# Fitting an antibody to a charged helical surface

How can a binder grip a surface where acids and bases sit side by side? A charge that attracts one residue may repel its neighbor, and burying polar groups costs energy unless they find partners. This problem arises on a largely helical site of the UPF0122 protein NCTC13150_00951 from Urinicoccus. All structures and binding outcomes here are model predictions, and none has been measured.

Target: MLERTVEIALLLDSYENLLHERTRQVLKEYFSYDLSLNEIAERHSISKQAVSDQVKRGEEKLHSFEEALGLVGKKLAHGRAIQEALLQIEKFEREKNLESLSKAKELLKEVSDGL

Starting antibody Fv: VH: DVQLQESGPSLVKPSQTLSLTCSVTGDTEGLLQFSWIRKFPGNRLEYMGFVAVNGRIGYNPSLKSRISITRDTSKNQYYLDLNSVTTEDTATYYCANLSDGYWGQGTLVTVSA VL: DIVLTQSPATLSVTPGNSVSLSCRASQSVRYKLHWYQQKSHESPRLLIKYTDRLHSGIPSRFSGSGSGTDFTLSINSVETEDFGMYFCQQSYVYPKTFGGGTKLEIK

Backbone model:
């Protein structure tokens, strides 16, 4: 559950503008604003089952976008490289070891080249 | 209605290049990627690779550098090239959009001298 | 590559009975496990996406469960149209891989 909710939030951050407006609204209400299916159903004047179906279909769309376009995976890889670069800079500041600075530069170049 | 259809030769000689075309019609949904999958005698399925609308590609490492998947967006066609084939490449070849479950009918390609 | 092992290889059943088909992954695929049916001379037909999400147009007698490395496809009250091959497929680790299949046949 935690993994699913976190994953969908990441997918929405990258792909929400590829979704039809109603689908985007319903997914954000459910996964970002933590509304219940009943609360969403009331807001949109539709059945709880219709909301549940829209959430499922929207989730599948988000997964299909990531399988095709890979934007979230790339963003996460870049984030890890940046975090490691920062750790190497902190190590250089403590130890004055130029190898740590060189490693940080390599990581940042990898991120820059992958843009 | 989305329809995928494979076309190409049914017989290819060893060491030649197997070339197949996937034609896509009726795509009102805006499908974002297309894959090639093959089924060997004995019912083993192998994912070969994909091409996406943003140019992203991915190939199964088992096919190494033998495979190329390309797209002609003006024709809505997707191409598979498999180089240096052997009899072990005999299979039914499918094009598919796996995300939404669309598959072509498949085309049997036999590699034989 | 992630190996998906399906068991049993063949399952004989009398129509009306219920069956369960197993798919075991060599490492976790989380919930990104899908099920296909393939009858002779036909293309694969998507049944279940993401462990338990029934694909549009698939009868409700099909259901899926599991997580991580162990997954099950269940068919309640098998009908004669259900006989054929069943494959699992994972999309968590590249490249995507398929299981070896379970043949469901009439007893």
């Amino acid at each position: 559950m935690l993994e699913r909710t976190v994953e969908i939030a990441l997918l929405l951050d990258s792909y929400e503008n590829l979704l039809h407006e109603r689908t985007r609204q319903v997914l954000k209400e459910y996964f970002s604003y933590d509304l219940s299916l009943n609360e969403i159903a009331e807001r949109h004047s539709i059945s709880k089952q219709a909301v549940s179906d829209q959430v499922k279909r929207g989730e599948e769309k988000l997964h299909s976008f990531e399988e095709a376009l890979g934007l979230v995976g790339k963003k996460l890889a870049h984030g890890r490289a940046i975090q490691e670069a920062l750790l190497q800079i902190e190590k250089f500041e403590r130890e004055k070891n130029l190898e740590s600075l060189s490693k940080a530069k390599e990581l940042l170049k990898e991120v820059s080249d992958g843009l | 209605d989305v329809q995928l259809q494979e076309s190409g030769p049914s017989l290819v000689k060893p060491s030649q290049t197997l070339s197949l075309t996937c034609s896509v019609t009726g795509d009102t949904e805006g499908l974002l990627q297309f894959s090639w999958i093959r089924k060997f005698p004995g019912n083993r399925l192998e994912y070969m690779g994909f091409v996406a609308v943003n140019g992203r590609i991915g190939y199964n490492p088992s096919l190494k550098s033998r495979i190329s998947i390309t797209r002609d967006t003006s024709k809505n066609q997707y191409y598979l090239d498999l180089n240096s084939v052997t009899t072990e490449d005999t299979a039914t070849y499918y094009c598919a959009n796996l995300s939404d479950g669309y598959w072509g009918q498949g085309t049997l390609v036999t590699v034989s001298a | 590559d992630i190996v998906l092992t399906q068991s049993p290889a063949t399952l004989s059943v009398t129509p009306g009975n219920s069956v369960s088909l197993s798919c075991r992954a060599s490492q976790s695929v989380r919930y990104k496990l899908h099920w296909y049916q393939q009858k002779s001379h036909e293309s694969p037909r998507l049944l279940i996406k993401y462990t338990d999400r029934l694909h549009s147009g698939i009868p409700s007698r099909f259901s899926g469960s599991g997580s991580g490395t162990d997954f099950t496809l269940s068919i309640n009250s098998v009908e004669t149209e259900d006989f054929g091959m069943y494959f699992c497929q994972q999309s968590y680790v590249y490249p995507k891989t398929f299981g070896g299949g379970t043949k469901l046949e009439i007893k």

Numbering runs sequentially along each chain, and VH or VL marks the binder's residues. Each candidate is made from, and compared with, the best design so far, called the template.

## The light-chain loops

Q: VL K32 forms a salt bridge with target E7, VL R53 pairs with E59 near the like-charged R4, and VL S91 grazes E67. Are VL K32Y, R53F and S91N together deleterious to binding?

A: No, they are predicted to be neutral, so the template stays. VL Y32 hydrogen-bonds to target E7, VL F53 lies against K56, R57 and E60, and VL N91 hydrogen-bonds to E67. These and new salt bridges nearby may simply offset the pairs lost.

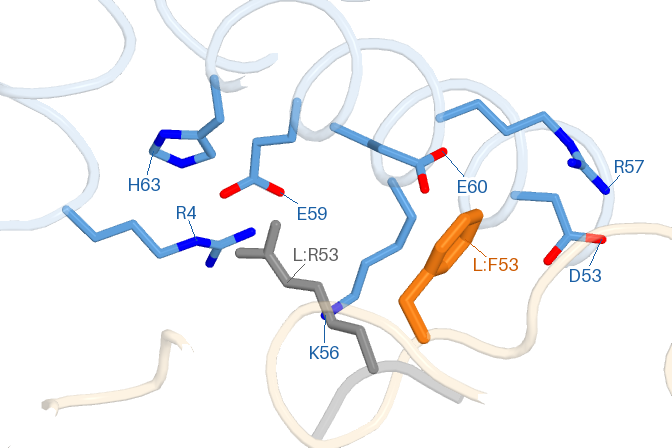
VL R53F near target R4, K56, R57, E59 and E60, with the old side chain gray, the new one orange and the target's residues blue. In every panel, a dashed line is a polar contact in that particular model; the discussion ignores those that don't recur across predictions.

Q: VL T51 has no lasting contact with the target. Does VL T51L make the association less stable?

A: No, predicted stability is about the same. Leucine finds no partner either, and the template stays.

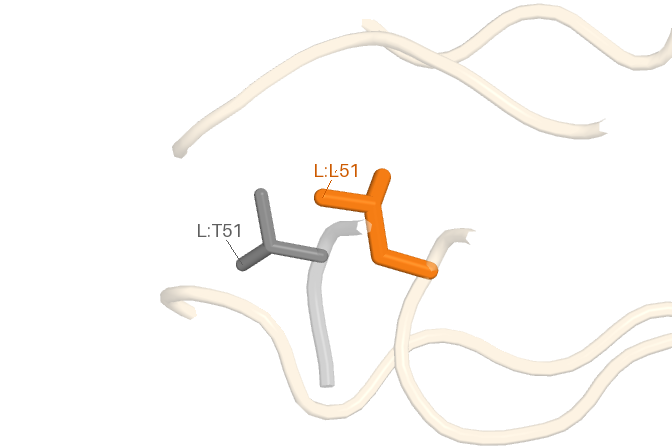
VL T51L, with no target residue close enough to draw.

## The two ends of the site

Q: VH A52 rests against target A68, and VL R30 pairs with E3 and E7. Is VH A52S with VL R30Y a gain or a loss?

A: Seemingly a gain, by prediction, and this becomes the template. VH S52 hydrogen-bonds to the backbone of target A68, and VH N54 to that of L69, while VL Y30 only brushes M1. Satisfying backbone groups may outweigh the lost salt bridges, though the mutations' effects cannot be separated.

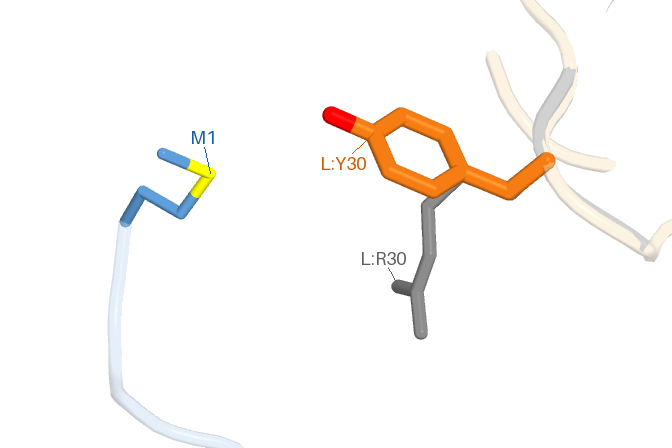
VL R30Y near target M1, with the old binder laid onto the new pose.

Q: VH Q33 hydrogen-bonds to the backbone of target E67 and touches A68, while VH G58 has no partner. VL R53 now pairs with E60 but lies against the like-charged K56. Do VH Q33L, VH G58N and VL R53N improve binding?

A: Yes, predicted binding improves, and all three carry forward. The pose shifts: VH L33 covers target E67 and A68, VL N53 touches K56, and VH N58 stays unengaged. VH S99 also reaches target S64, and VH D100 pairs with K61. Nonpolar packing and relief of repulsion are both plausible contributors.

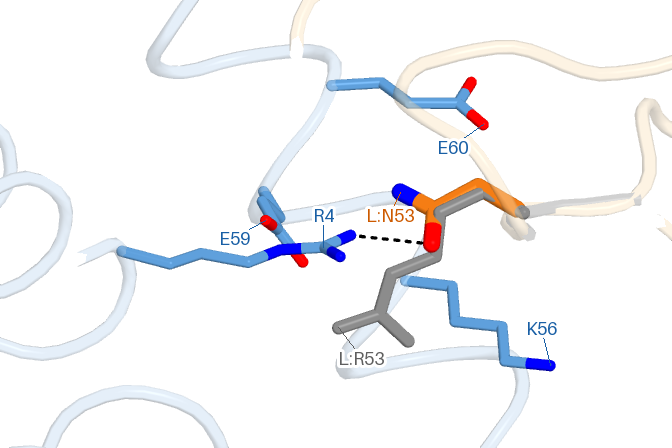
VL R53N near target R4, K56, E59 and E60, with the old binder laid onto the new pose.

## Around the end of the target helix

Q: VH L32 nestles against target F65 and A68, and VL S91 skims E67. Does binding get worse or better with VH L32I and VL S91K?

A: Worse, the prediction says, so neither is kept. VH I32 retains those neighbors and VL K91 pairs with target E67, but VH S99 and D100 lose their contacts. Isoleucine's branching or lysine's bulk may disturb the fit.

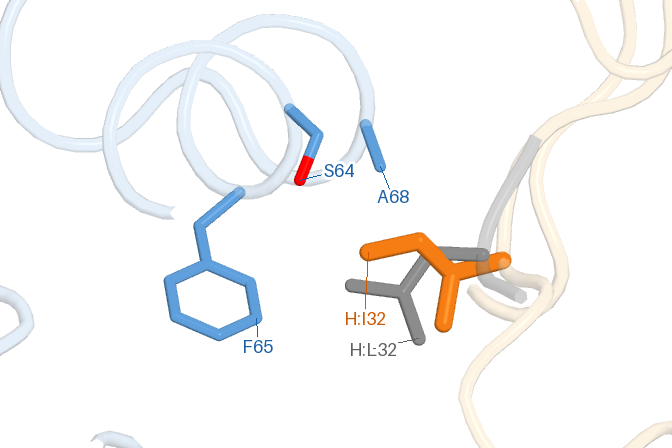
VH L32I beside target S64, F65 and A68.

Q: VH D100 pairs with target K61, VL D52 with R4, and VL K96 with E67. What are VH D100Y, VL D52N and VL K96R likely to do to binding?

A: Likely nothing, as modelled, and the template stays. VH Y100 lies along target K61 and S64, VL N52 grazes R4 and K56, and VL R96 still pairs with E67. Added packing and a hydrogen bond from VH S99 to target E67 may balance the lost charge pairs.

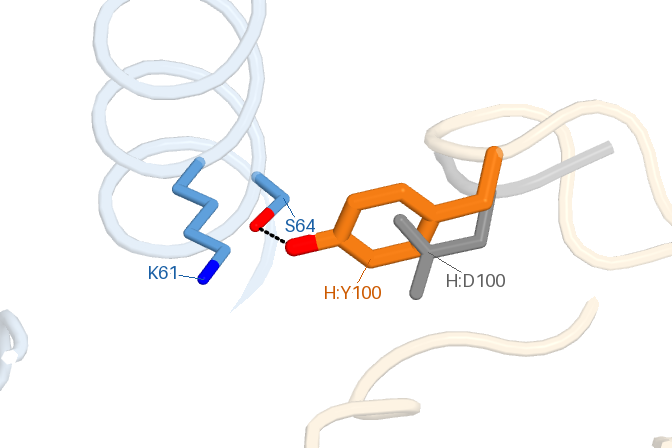
VH D100Y beside target K61 and S64.

Q: VH L32 touches target F65 and A68, VH R56 hydrogen-bonds to the backbone of E67 and A68, and VL Y30 rests on M1. Are VH L32Y, VH R56G and VL Y30D deleterious?

A: Yes, the set is predicted to be severely deleterious and is dropped. The complex cannot be placed reliably, so its contacts are unknown. Glycine cannot supply arginine's side-chain hydrogen bonds, tyrosine may crowd the interface, and aspartate adds charge near target acids. Any of these could contribute.

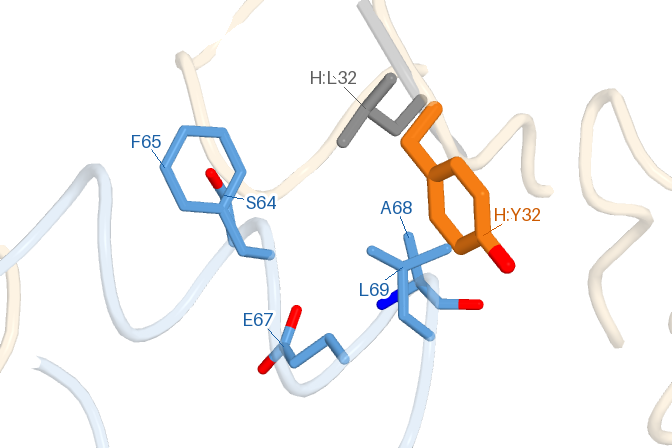
VH L32Y near target F65, A68 and L69, with the variant laid onto the earlier design's pose.

## Along the light-chain edge

Q: VL N53 touches only target K56. Does VL N53H make the association less stable?

A: No, the predicted association becomes more stable, and this is the new template. Histidine hydrogen-bonds to target R4 and E60 and lies against K56, E59 and E60, although VH S99 and D100 lose their hold. Its ring can both donate and accept hydrogen bonds, which probably suits this mixture of charges.

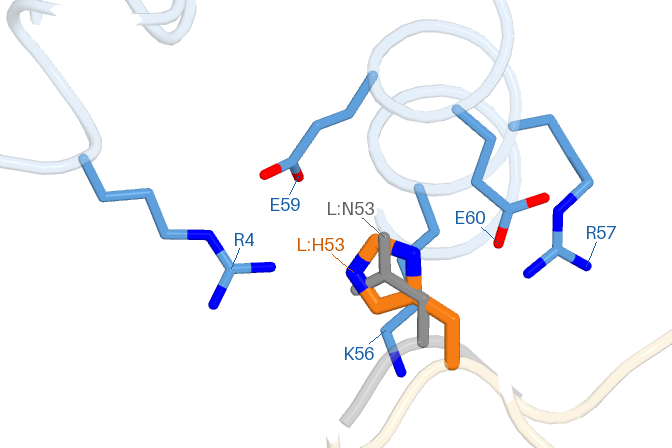
VL N53H among target R4, K56, R57, E59 and E60.

Q: VL V93 has no regular partner, and VL Y94 just brushes target E67. Is VL V93T with Y94E a gain or a loss?

A: Seemingly a wash in the prediction, so the template stays. Neither new residue engages the target, and VL K96 loses its salt bridge to target E67, suggesting that this pair contributes little.

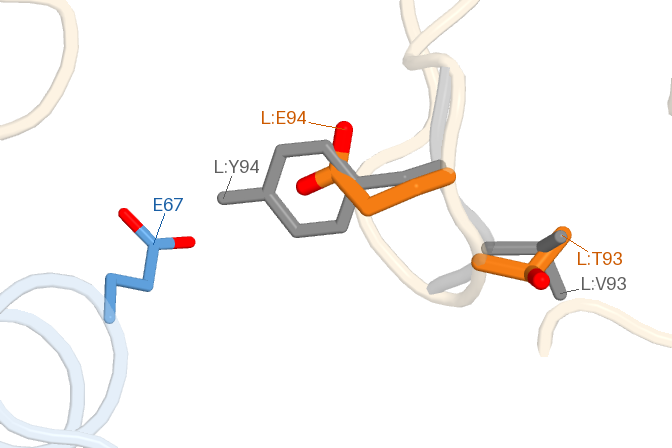
VL Y94E and V93T near target E67.

Q: VL Y30 leans on target M1. Does VL Y30S improve binding?

A: No, it is computed to be roughly neutral, and tyrosine stays. Serine loses the contact, so the ring's hold on the target's N-terminus appears dispensable.

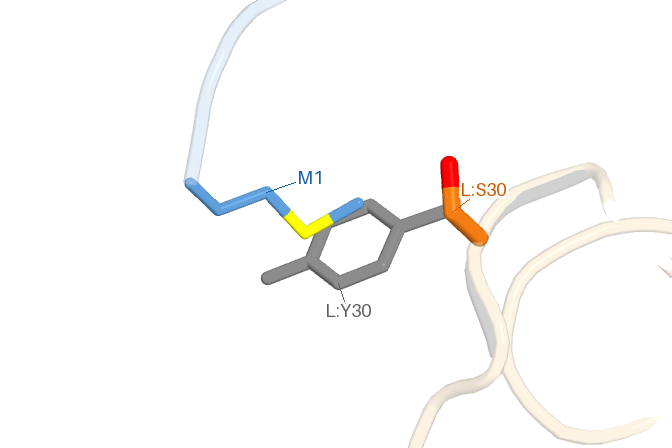
VL Y30S near target M1.

## Facing the length of the helix

Q: VH S99 grazes target S64 and E67, while VL H53 links R4 and E60. Does binding get worse or better with VH S99V and VL H53N?

A: Much worse, by prediction, and both are dropped. VH V99 meets target S64, VL N53 touches only K56, and the backbone of VL L54 loses a hydrogen bond to R57. Undoing the histidine probably explains some of the loss, but valine may add to it.

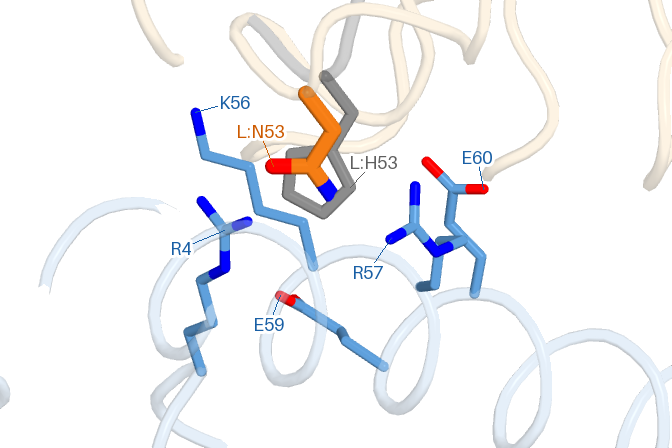
VL H53N among target R4, K56, R57, E59 and E60.

Q: VH F50 makes glancing contact with target E67. What is VH F50A likely to do to binding?

A: Likely nothing, the prediction suggests, and the template stays. Alanine does not reach the target, but the ring apparently offered little.

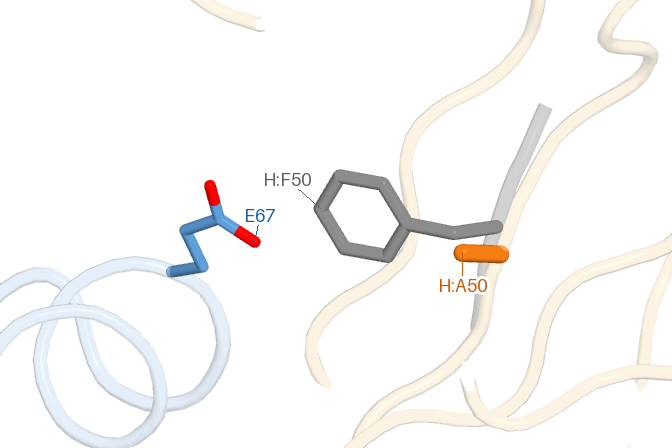
VH F50A near target E67.

Q: VL H53 hydrogen-bonds to target R4 and E60 and touches K56 and E59. Is VL H53K deleterious?

A: Yes, it is predicted to be strongly deleterious, so histidine stays. Lysine touches only target E60, without a salt bridge, and VL L54 again loses its bond to R57. A flexible side chain that only donates hydrogen bonds probably cannot replace the ring's network.

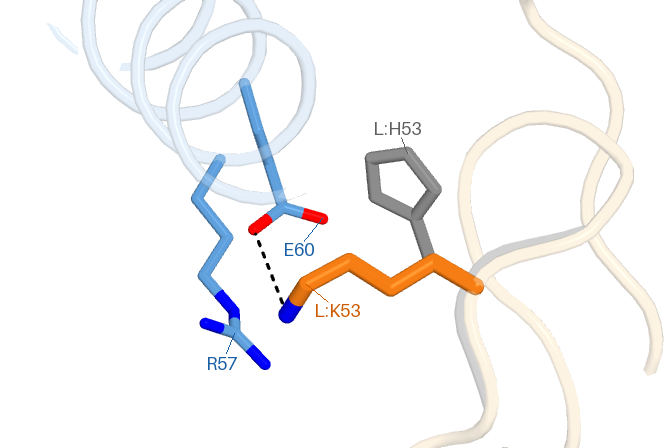
VL H53K near target R57 and E60, with the old binder laid onto the new pose.

## Around the center of the interface

Q: VL S91 lightly touches target E67. Does VL S91G make the association less stable?

A: No, computed stability is about the same, and serine stays. Glycine gives up a contact that was apparently marginal.

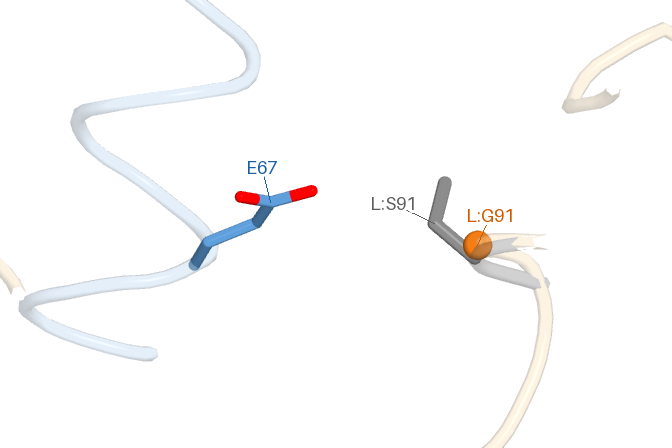
VL S91G near target E67.

Q: VH S52 hydrogen-bonds to the backbone of target A68, and VH S99 skims S64 and E67. VL Y31 hydrogen-bonds to E7 and H63 and touches R4. Are VH S52V, VH S99A and VL Y31W a gain or a loss?

A: Seemingly a loss, as modelled, and none is kept. VH V52 still touches target A68 and VL W31 still touches R4, but their hydrogen bonds vanish. VH A99 grazes target S64, and VH R56 slips off L69. The missing hydroxyls are a plausible cause, though no single mutation can be blamed.

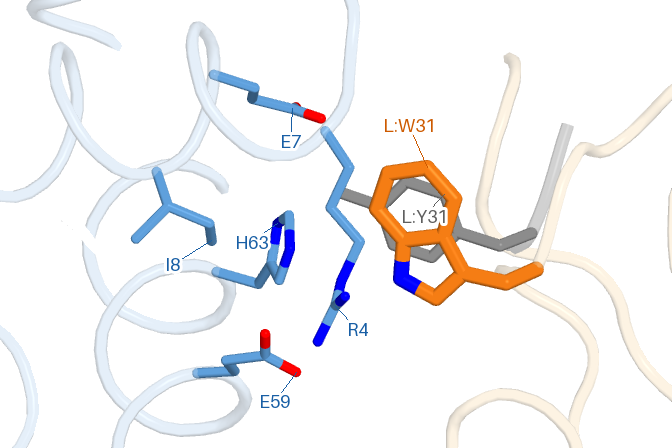
VL Y31W near target R4, E7, I8, E59 and H63.

Q: VH N58 has no persistent partner on the target. Does VH N58G improve binding?

A: No, it is predicted to be roughly neutral, and the template stays. Glycine makes no contact either, suggesting that asparagine contributed little to the gain it arrived with.

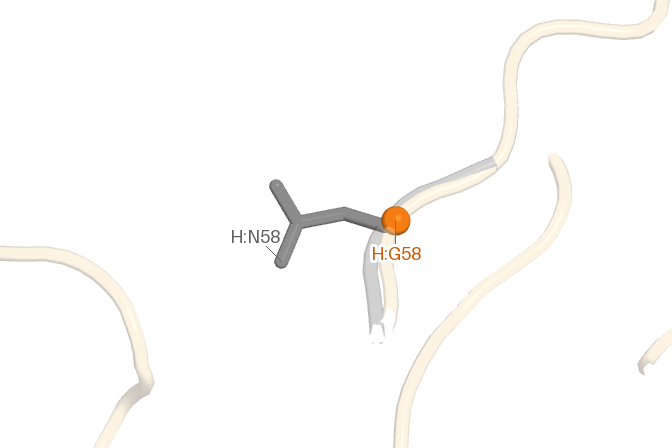
VH N58G, with no target residue close enough to draw.

## What the target wants

The best design is the template established by VL N53H. Relative to the start, it carries VH Q33L, A52S and G58N, and VL R30Y and R53H. Its predicted binding is far better, with moderate confidence in the modelled interface.

Final design: VH: DVQLQESGPSLVKPSQTLSLTCSVTGDTEGLLLFSWIRKFPGNRLEYMGFVSVNGRINYNPSLKSRISITRDTSKNQYYLDLNSVTTEDTATYYCANLSDGYWGQGTLVTVSA VL: DIVLTQSPATLSVTPGNSVSLSCRASQSVYYKLHWYQQKSHESPRLLIKYTDHLHSGIPSRFSGSGSGTDFTLSINSVETEDFGMYFCQQSYVYPKTFGGGTKLEIK

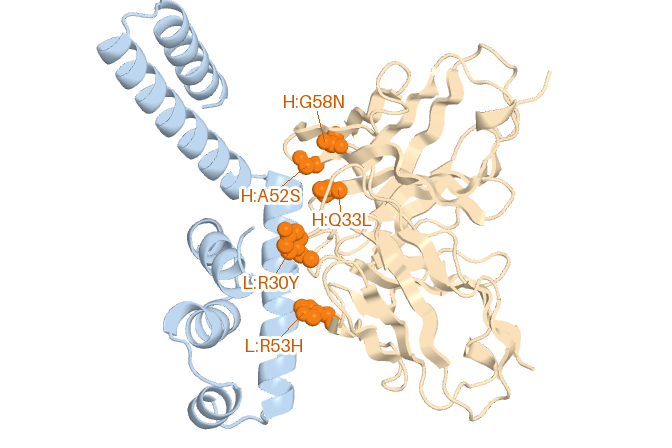
The whole final complex, with the target pale blue, the binder pale orange and side chains that differ from the start as orange spheres.

The predictions most clearly favor histidine at VL 53, linking target R4 and E60, over asparagine or lysine. With evidence only from combined mutations, they also favor leucines at VH 32 and 33 around target A68, serine at VH 52 and arginine at VH 56 for the target backbone, and tyrosine at VL 31 for target E7 and H63.

VL K32 and K96 pair with target E7 and E67, but candidates lacking either pair fare about as well as their templates. VH 50 and 58 and VL 30, 51 and 91 each tolerate the lone substitution tried. The predictions argue against stripping hydrogen-bonding groups from the main contacts, or adding a charge merely because an opposite one lies nearby.